# Changing an antibody Fv against an HTH marR-type domain-containing protein

The target is an HTH marR-type domain-containing protein from unclassified Acidobacteriota.

Target sequence: MASGLSVSQVLMQRIARDYEEQPGLRLTPQQARRLWDLDGPTCGAVLTALVDAGVLQRSADGRFVRRLRTG

Starting Fv, numbered sequentially along each chain: VH: EVKLLESGGGLVQPGGSQKLSCAASGFSLSQYDISWVRQAPGKGLEWIGEIDYSGSTVNYTPSLKDKFIISRDNAKNTLYLQMSKVRSEDTALYYCARFSLRKSHYWGQGTTLTVSS VL: DIVMTQAAFSNPVTLGTSASISCRSSKSFVDGGVNTTLYWYLQKPGQSPQLLIYQAKRRASGVPDRFSSSGSGTDFTLRISRVEAEDVGVYYCAQPLDDPSTFGGGTKLEIK

Co-folded model of the target and the binder:
Amino acid sequence: MASGLSVSQVLMQRIARDYEEQPGLRLTPQQARRLWDLDGPTCGAVLTALVDAGVLQRSADGRFVRRLRTG
Amino acid sequence: EVKLLESGGGLVQPGGSQKLSCAASGFSLSQYDISWVRQAPGKGLEWIGEIDYSGSTVNYTPSLKDKFIISRDNAKNTLYLQMSKVRSEDTALYYCARFSLRKSHYWGQGTTLTVSS
Amino acid sequence: DIVMTQAAFSNPVTLGTSASISCRSSKSFVDGGVNTTLYWYLQKPGQSPQLLIYQAKRRASGVPDRFSSSGSGTDFTLRISRVEAEDVGVYYCAQPLDDPSTFGGGTKLEIK
């Protein structure tokens, strides 16, 4: 985890790119782990980080979707 | 090295029950989702289901939900597939797999279940 | 369930020429709430399946550039240029992300 920020940035950029290519993605945590080949704890952390950063949001049914921009 | 090794196949009579095992090494089942897939002779691949890393959620192909139970034992790092009331159509090579949708998957060698009269 | 449909056999090809393998999905991958993209796998005789193409058009590590995928919506094609003897096997299209994961029935590559 010492350089986890730079590894997390690469992973976050890859995930953002997947949502740019497929803006309608609505991933459960399980589907996200499968799509990005992540272990459970790592996937949970990166999804949380992407929600906190405003890249993703969690819909009412618990899926992770692209955050709609207000501008 | 990530490895998956299936066992418990063999000859069973119709109507019987069978439990297949998948021993994992090189990683912990408590951290990864794992699937069972089967392939009947001369047929394509059929996804049976997947147990999540916590062990609390199992997703099945709906038509197979009542035939199979997927479980695991984290202390033994082993995944199980319990099947009941087997029929000739259940004859297949059974794989466990750790799916990776951006690179190569990890598959076991498979274990063959043969259902015969 | 998303049904993936393939013909059981390709059109026979001569070594060194191109082959095309078709796949059709029962639901569009572009519109209408489908949460997946197309994947291609090769199962060589006596082996477990191997990933060729992921996320519609990306080649898996070690897959030569003579393999490519095209199409969108419901109709997809895997193209193999300069077919070699080692390409013999059964090719599966799949959608392994939406639940349940589903595979096509496989297309056996035939060489004259």

Every structure and binding outcome here is computed rather than measured.

## Heavy L101→P

Heavy L101, in CDR-H3, rests against target R34 and L35 and shares a backbone hydrogen bond with R34. With proline there, computed binding goes down. P101 touches target D37 instead. Proline has no backbone NH and restricts the loop's shape, which may explain the lost bond.

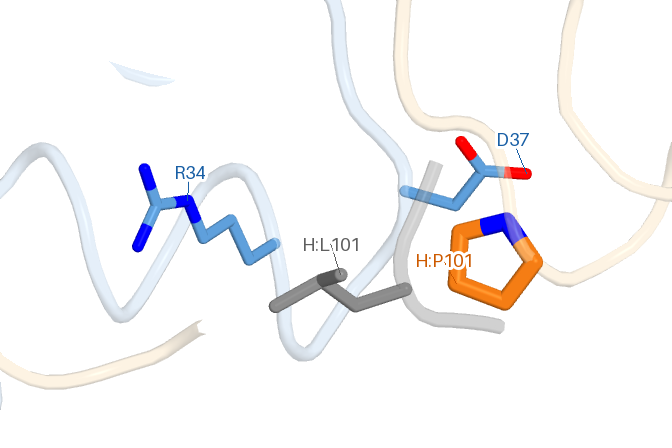
Heavy L101→P near target R34 and D37, with the old side chain gray, the new one orange and target residues blue. Here and below, any dashes link polar atoms that lie close in one sampled model; some don't hold up in repeat predictions, and the text doesn't count them.

## Heavy D33→H and R102→I

Heavy D33 (CDR-H1) forms a salt bridge with target R33, while heavy R102 (CDR-H3) lies against target W36 and the like-charged R14. The mutant is strongly disfavored by the calculation. It cannot be placed reliably on the target, so its contacts are unknown. Losing the salt bridge could contribute, but the two changes cannot be separated.

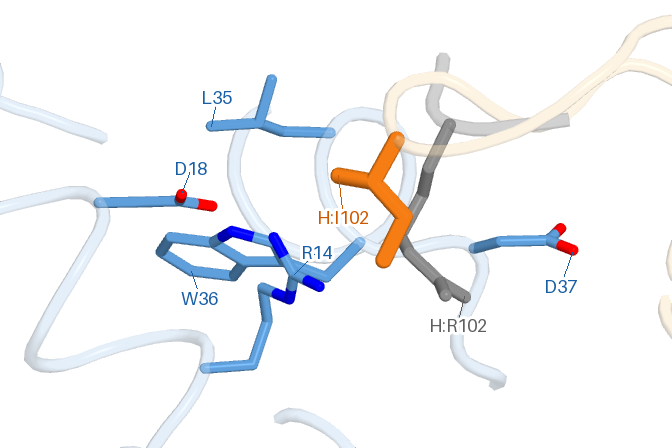
Heavy R102→I with target R14, D18, L35, W36 and D37.

## Heavy Q31→R

Heavy Q31, in CDR-H1, meets the target only through a backbone hydrogen bond with G40. The arginine mutant is predicted to bind more tightly and becomes the incumbent. R31 keeps that bond and lies along target D39, forming a salt bridge. The gain probably comes from adding a charge pair while preserving the backbone contact.

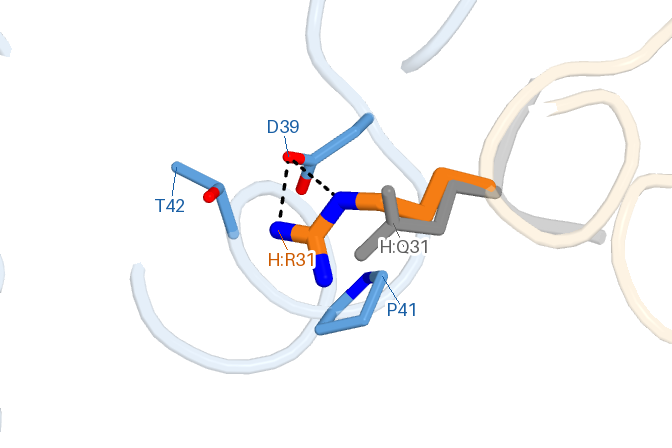
Heavy Q31→R with target D39, P41 and T42.

## Heavy E50→L and light D99→T

Heavy E50 (CDR-H2) and light D99 (CDR-L3) both form salt bridges with target R34, and E50 also hydrogen-bonds to target Q30. This mutant is expected to be a weaker binder. L50 touches Q30 and T99 hydrogen-bonds to it, but R34 loses both acidic partners, a likely cost of the combined changes.

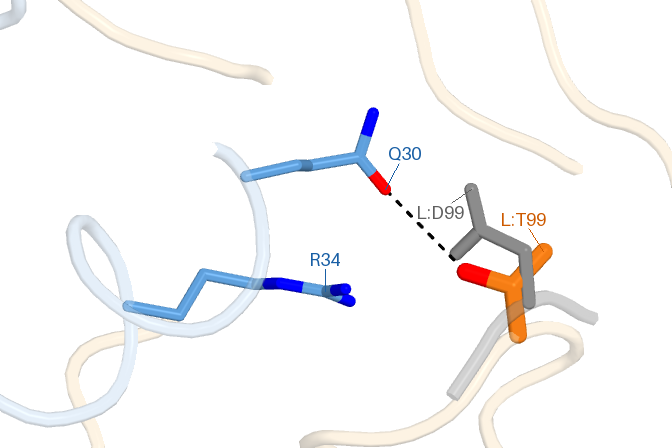
Light D99→T with target Q30 and R34.

## Light V34→D and L97→F

Light V34 (CDR-L1) has no lasting contact with the target. Light L97 (CDR-L3) touches target Q31, and its backbone hydrogen-bonds to target R34. Computed binding goes up, and both changes join heavy R31 in the incumbent.

D34 only grazes target Q22 and G24. F97 gives up the backbone bond but reaches target L27 as well as Q31, and heavy Y32 gains contact with target L38. The larger ring may cover nonpolar surface better, though neither change is tested alone.

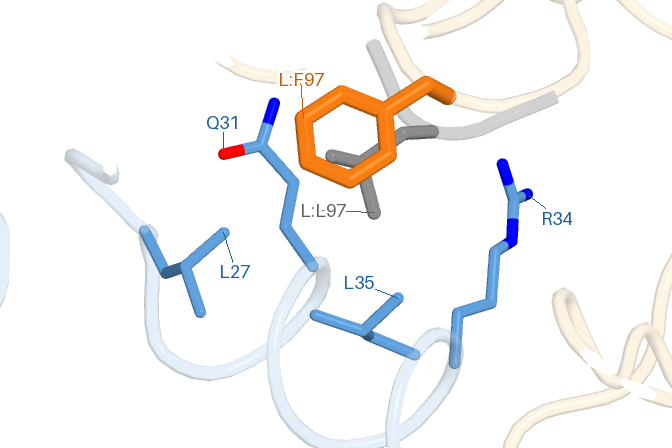
Light L97→F with target L27, Q31, R34 and L35.

## Heavy S56→T and R102→T

Heavy S56 (CDR-H2) makes no regular target contact. In the incumbent, heavy R102 now forms a salt bridge with target D18 and leans on target L35. The mutant is predicted to bind much more weakly. T56 stays clear of the target, and T102 merely brushes target residues R34 to D37. The lost bridge is a plausible cause.

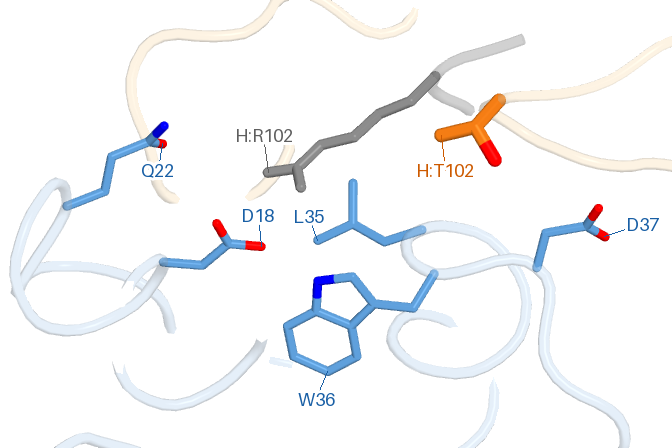
Heavy R102→T with target D18, Q22, L35, W36 and D37.

## Heavy R102→T

Here heavy R102, the partner of target D18 and L35, is changed alone. Computed binding falls sharply, so this change is enough for a large predicted loss. T102 settles against target D37, and heavy R98 loses its salt bridge to that residue. Threonine seems to lack the reach and charge that D18 calls for.

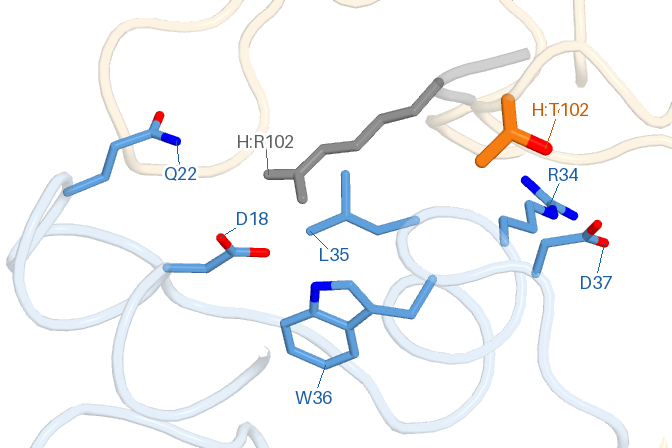
Heavy R102→T with target D18, Q22, R34, L35, W36 and D37.

## Light S101→F

Light S101, in CDR-L3, hydrogen-bonds to target R34. Phenylalanine is disfavored by the calculation. It lies against R34 without that bond, and heavy E50 loses its hydrogen bond to target Q30. A small hydroxyl appears to suit this polar pocket better than a bulky ring.

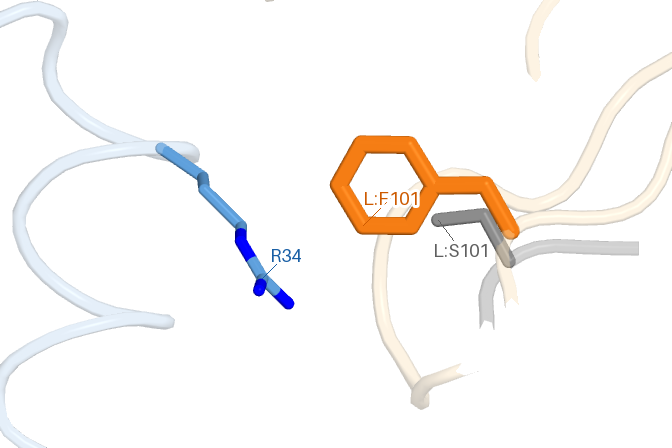
Light S101→F with target R34.

## Heavy S104→N

Heavy S104, in CDR-H3, has no steady partner on the target. The asparagine mutant is expected to bind more weakly. N104 hydrogen-bonds to target D37, but heavy R98 loses its salt bridge there and heavy F99 leaves target R34. The new bond may come at the expense of more useful contacts.

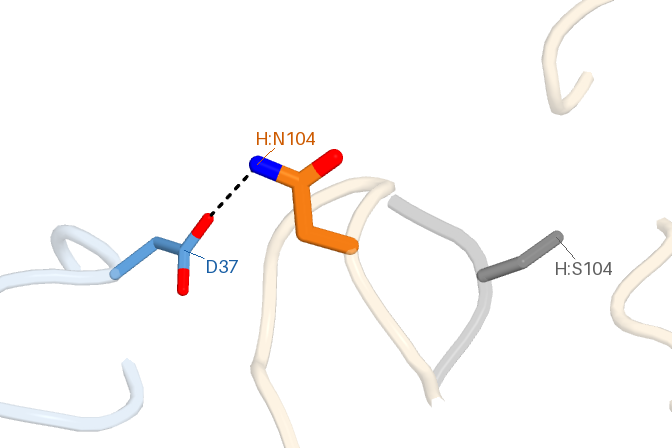
Heavy S104→N with target D37, the old binder overlaid on the new pose.

## Light N35→L

Light N35, in CDR-L1, sits against target L25. With leucine, computed binding drops. The new residue touches target Q22, L25 and L35, and its backbone hydrogen-bonds to Q22. Meanwhile, heavy R102 leaves target L35 and light S101 loses its bond to target R34, which may outweigh the local gains.

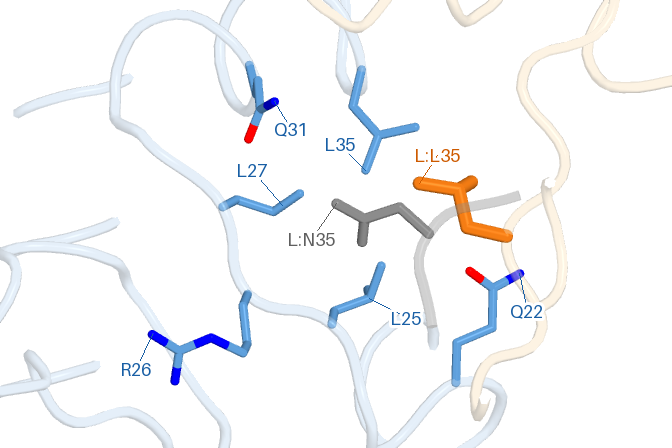
Light N35→L with target Q22, L25, R26, L27, Q31 and L35.

## Heavy S100→D and light D99→E

Heavy S100 (CDR-H3) touches target D37, and light D99 forms a salt bridge with target R34. The calculation strongly disfavors this mutant. D100 puts a negative charge beside D37, whose bridge to heavy K103 disappears. The longer E99 loses R34 and only skims target Q30. Repulsion and a misplaced carboxylate could both contribute.

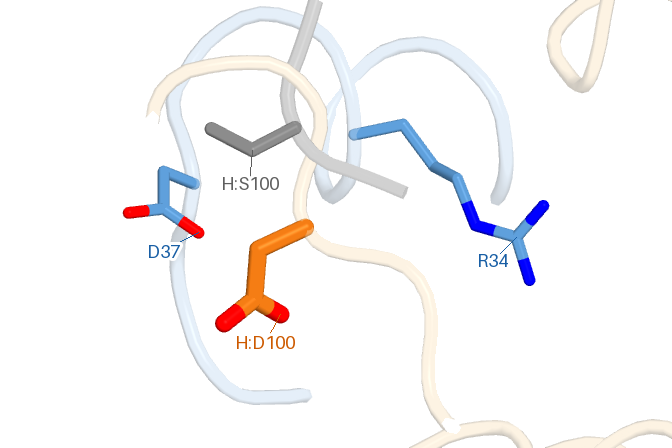
Heavy S100→D with target R34 and D37.

## Light P96→L

Light P96, in CDR-L3, hydrogen-bonds through its backbone to target R34. The leucine mutant is expected to be a far weaker binder. That bond survives, so the local contact does not explain the result. Heavy F99 loses target R34 and heavy R98 loses target D37, hinting that proline helps organize the neighboring loops.

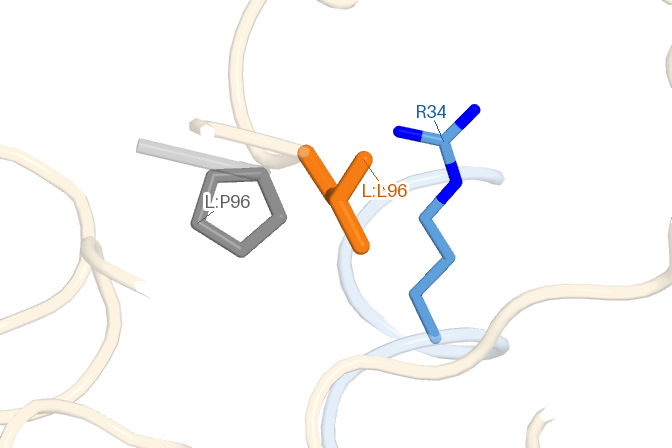
Light P96→L with target R34.

## Heavy F99→L

Heavy F99, in CDR-H3, lies against target R34. With leucine, the Fv is predicted to bind more weakly. L99 makes no lasting target contact, the pose moves, and heavy R98 and K103 both lose their bridges to target D37. An aromatic face probably supports the arginine in a way that leucine cannot.

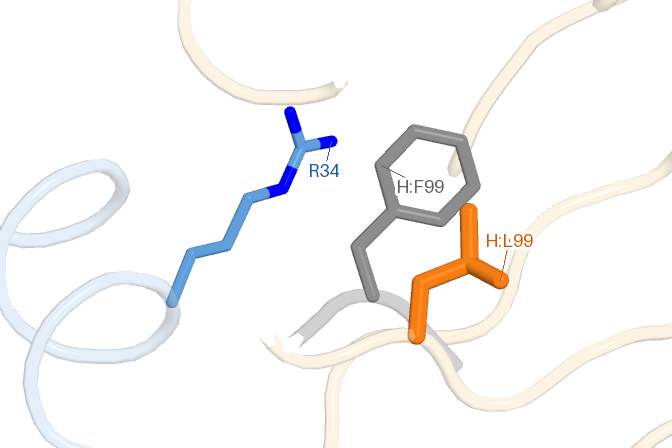
Heavy F99→L with target R34.

## Heavy S104→N and light A56→L

Neither heavy S104 nor light A56 (CDR-L2) regularly touches the target. Computed binding goes down steeply. N104 again bonds to target D37, this time with heavy K103 losing its bridge, while L56 stays out of contact. The predicted loss exceeds that of N104 alone, suggesting an indirect cost from L56.

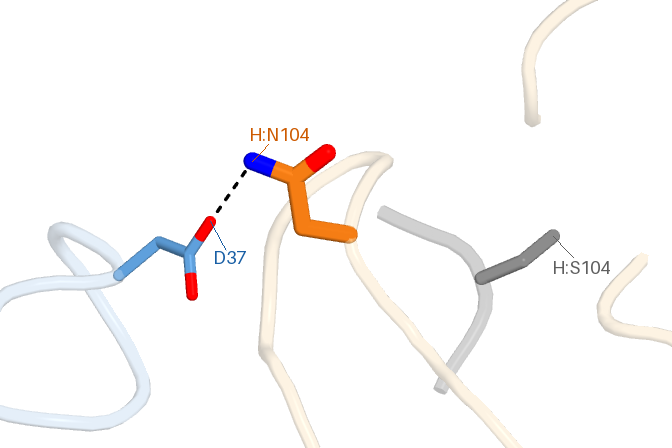
Heavy S104→N with target D37, the old binder overlaid on the new pose.

## Light D31→I

Light D31, in CDR-L1, has no stable target contact. The calculation disfavors isoleucine here. I31 only grazes target Q22, L25 and L35, and the pose shifts, breaking the bridges from heavy R102 to target D18 and from heavy R98 to target D37. The aspartate may matter for its loop's shape.

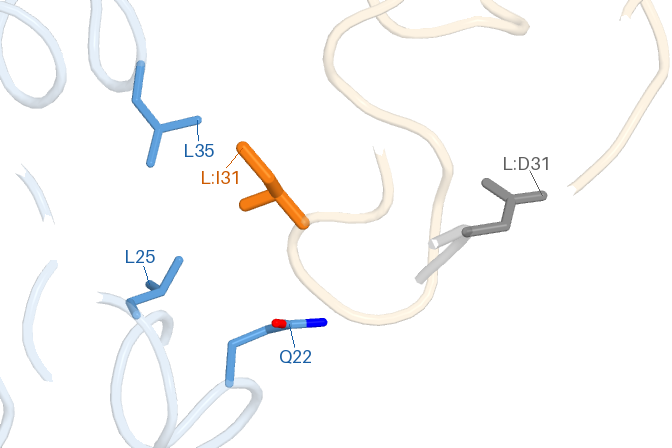
Light D31→I with target Q22, L25 and L35, the old binder overlaid on the new pose.

## Heavy R102→T and light G32→A

Heavy R102 engages target D18 and L35, while light G32 (CDR-L1) has no consistent partner. The mutant is expected to be a weaker binder. T102 again touches target D37, and A32 brushes target Q22, L25 and L27. Light D31 gains a salt bridge and a backbone hydrogen bond with target R26, which may explain why the predicted loss is smaller than with T102 alone.

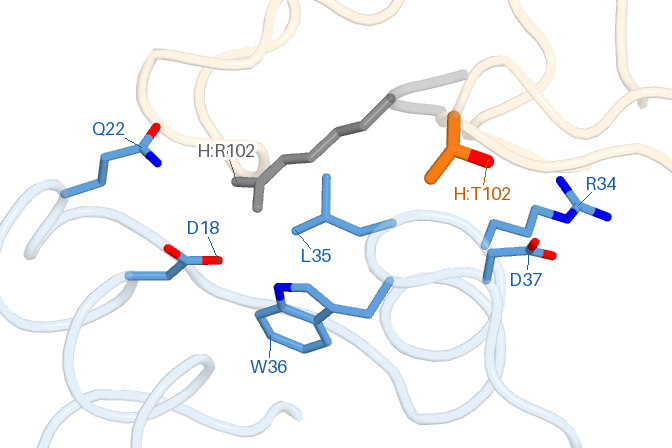
Heavy R102→T with target D18, Q22, R34, L35, W36 and D37.

## The resulting design

The best design carries heavy Q31→R, light V34→D and light L97→F. It is predicted to bind much more tightly than the starting Fv, with a confidently modelled interface.

Final sequence: VH: EVKLLESGGGLVQPGGSQKLSCAASGFSLSRYDISWVRQAPGKGLEWIGEIDYSGSTVNYTPSLKDKFIISRDNAKNTLYLQMSKVRSEDTALYYCARFSLRKSHYWGQGTTLTVSS VL: DIVMTQAAFSNPVTLGTSASISCRSSKSFVDGGDNTTLYWYLQKPGQSPQLLIYQAKRRASGVPDRFSSSGSGTDFTLRISRVEAEDVGVYYCAQPFDDPSTFGGGTKLEIK

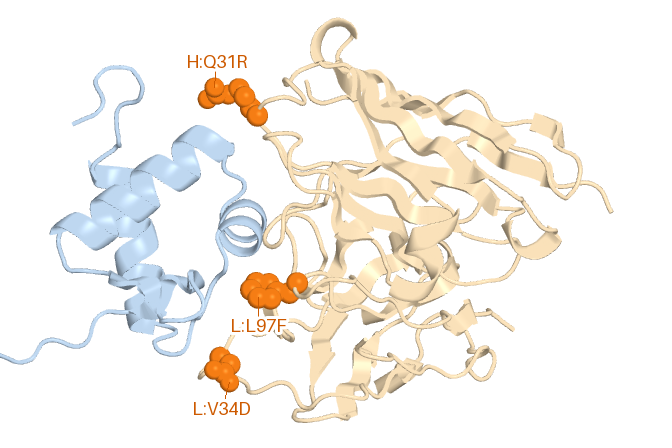
The final complex, with the target pale blue, the binder pale orange and the changed side chains as orange spheres.

## What this target wants

The predictions favor a binder that surrounds target R34 with acids at heavy E50 and light D99, an aromatic ring at heavy F99 and a small hydroxyl at light S101. Heavy L101 and light P96 add backbone hydrogen bonds to R34, and heavy D33 pairs with the adjacent target R33.

The target's acids call for long, positively charged side chains: heavy R31 for D39, heavy R102 for D18, and heavy R98 and K103 for D37. A ring at light F97 appears to suit target L27 and Q31, though its predicted benefit is seen only together with light D34.

The calculations argue against shortening heavy R102, putting proline at heavy 101, replacing light P96 with leucine, or adding hydrophobic bulk at light 31, 35 or 101. Paired changes also caution against stripping acids from target R34 or placing one beside target D37. New contacts, such as that of heavy N104, are not favored for their own sake and must be weighed against those they displace.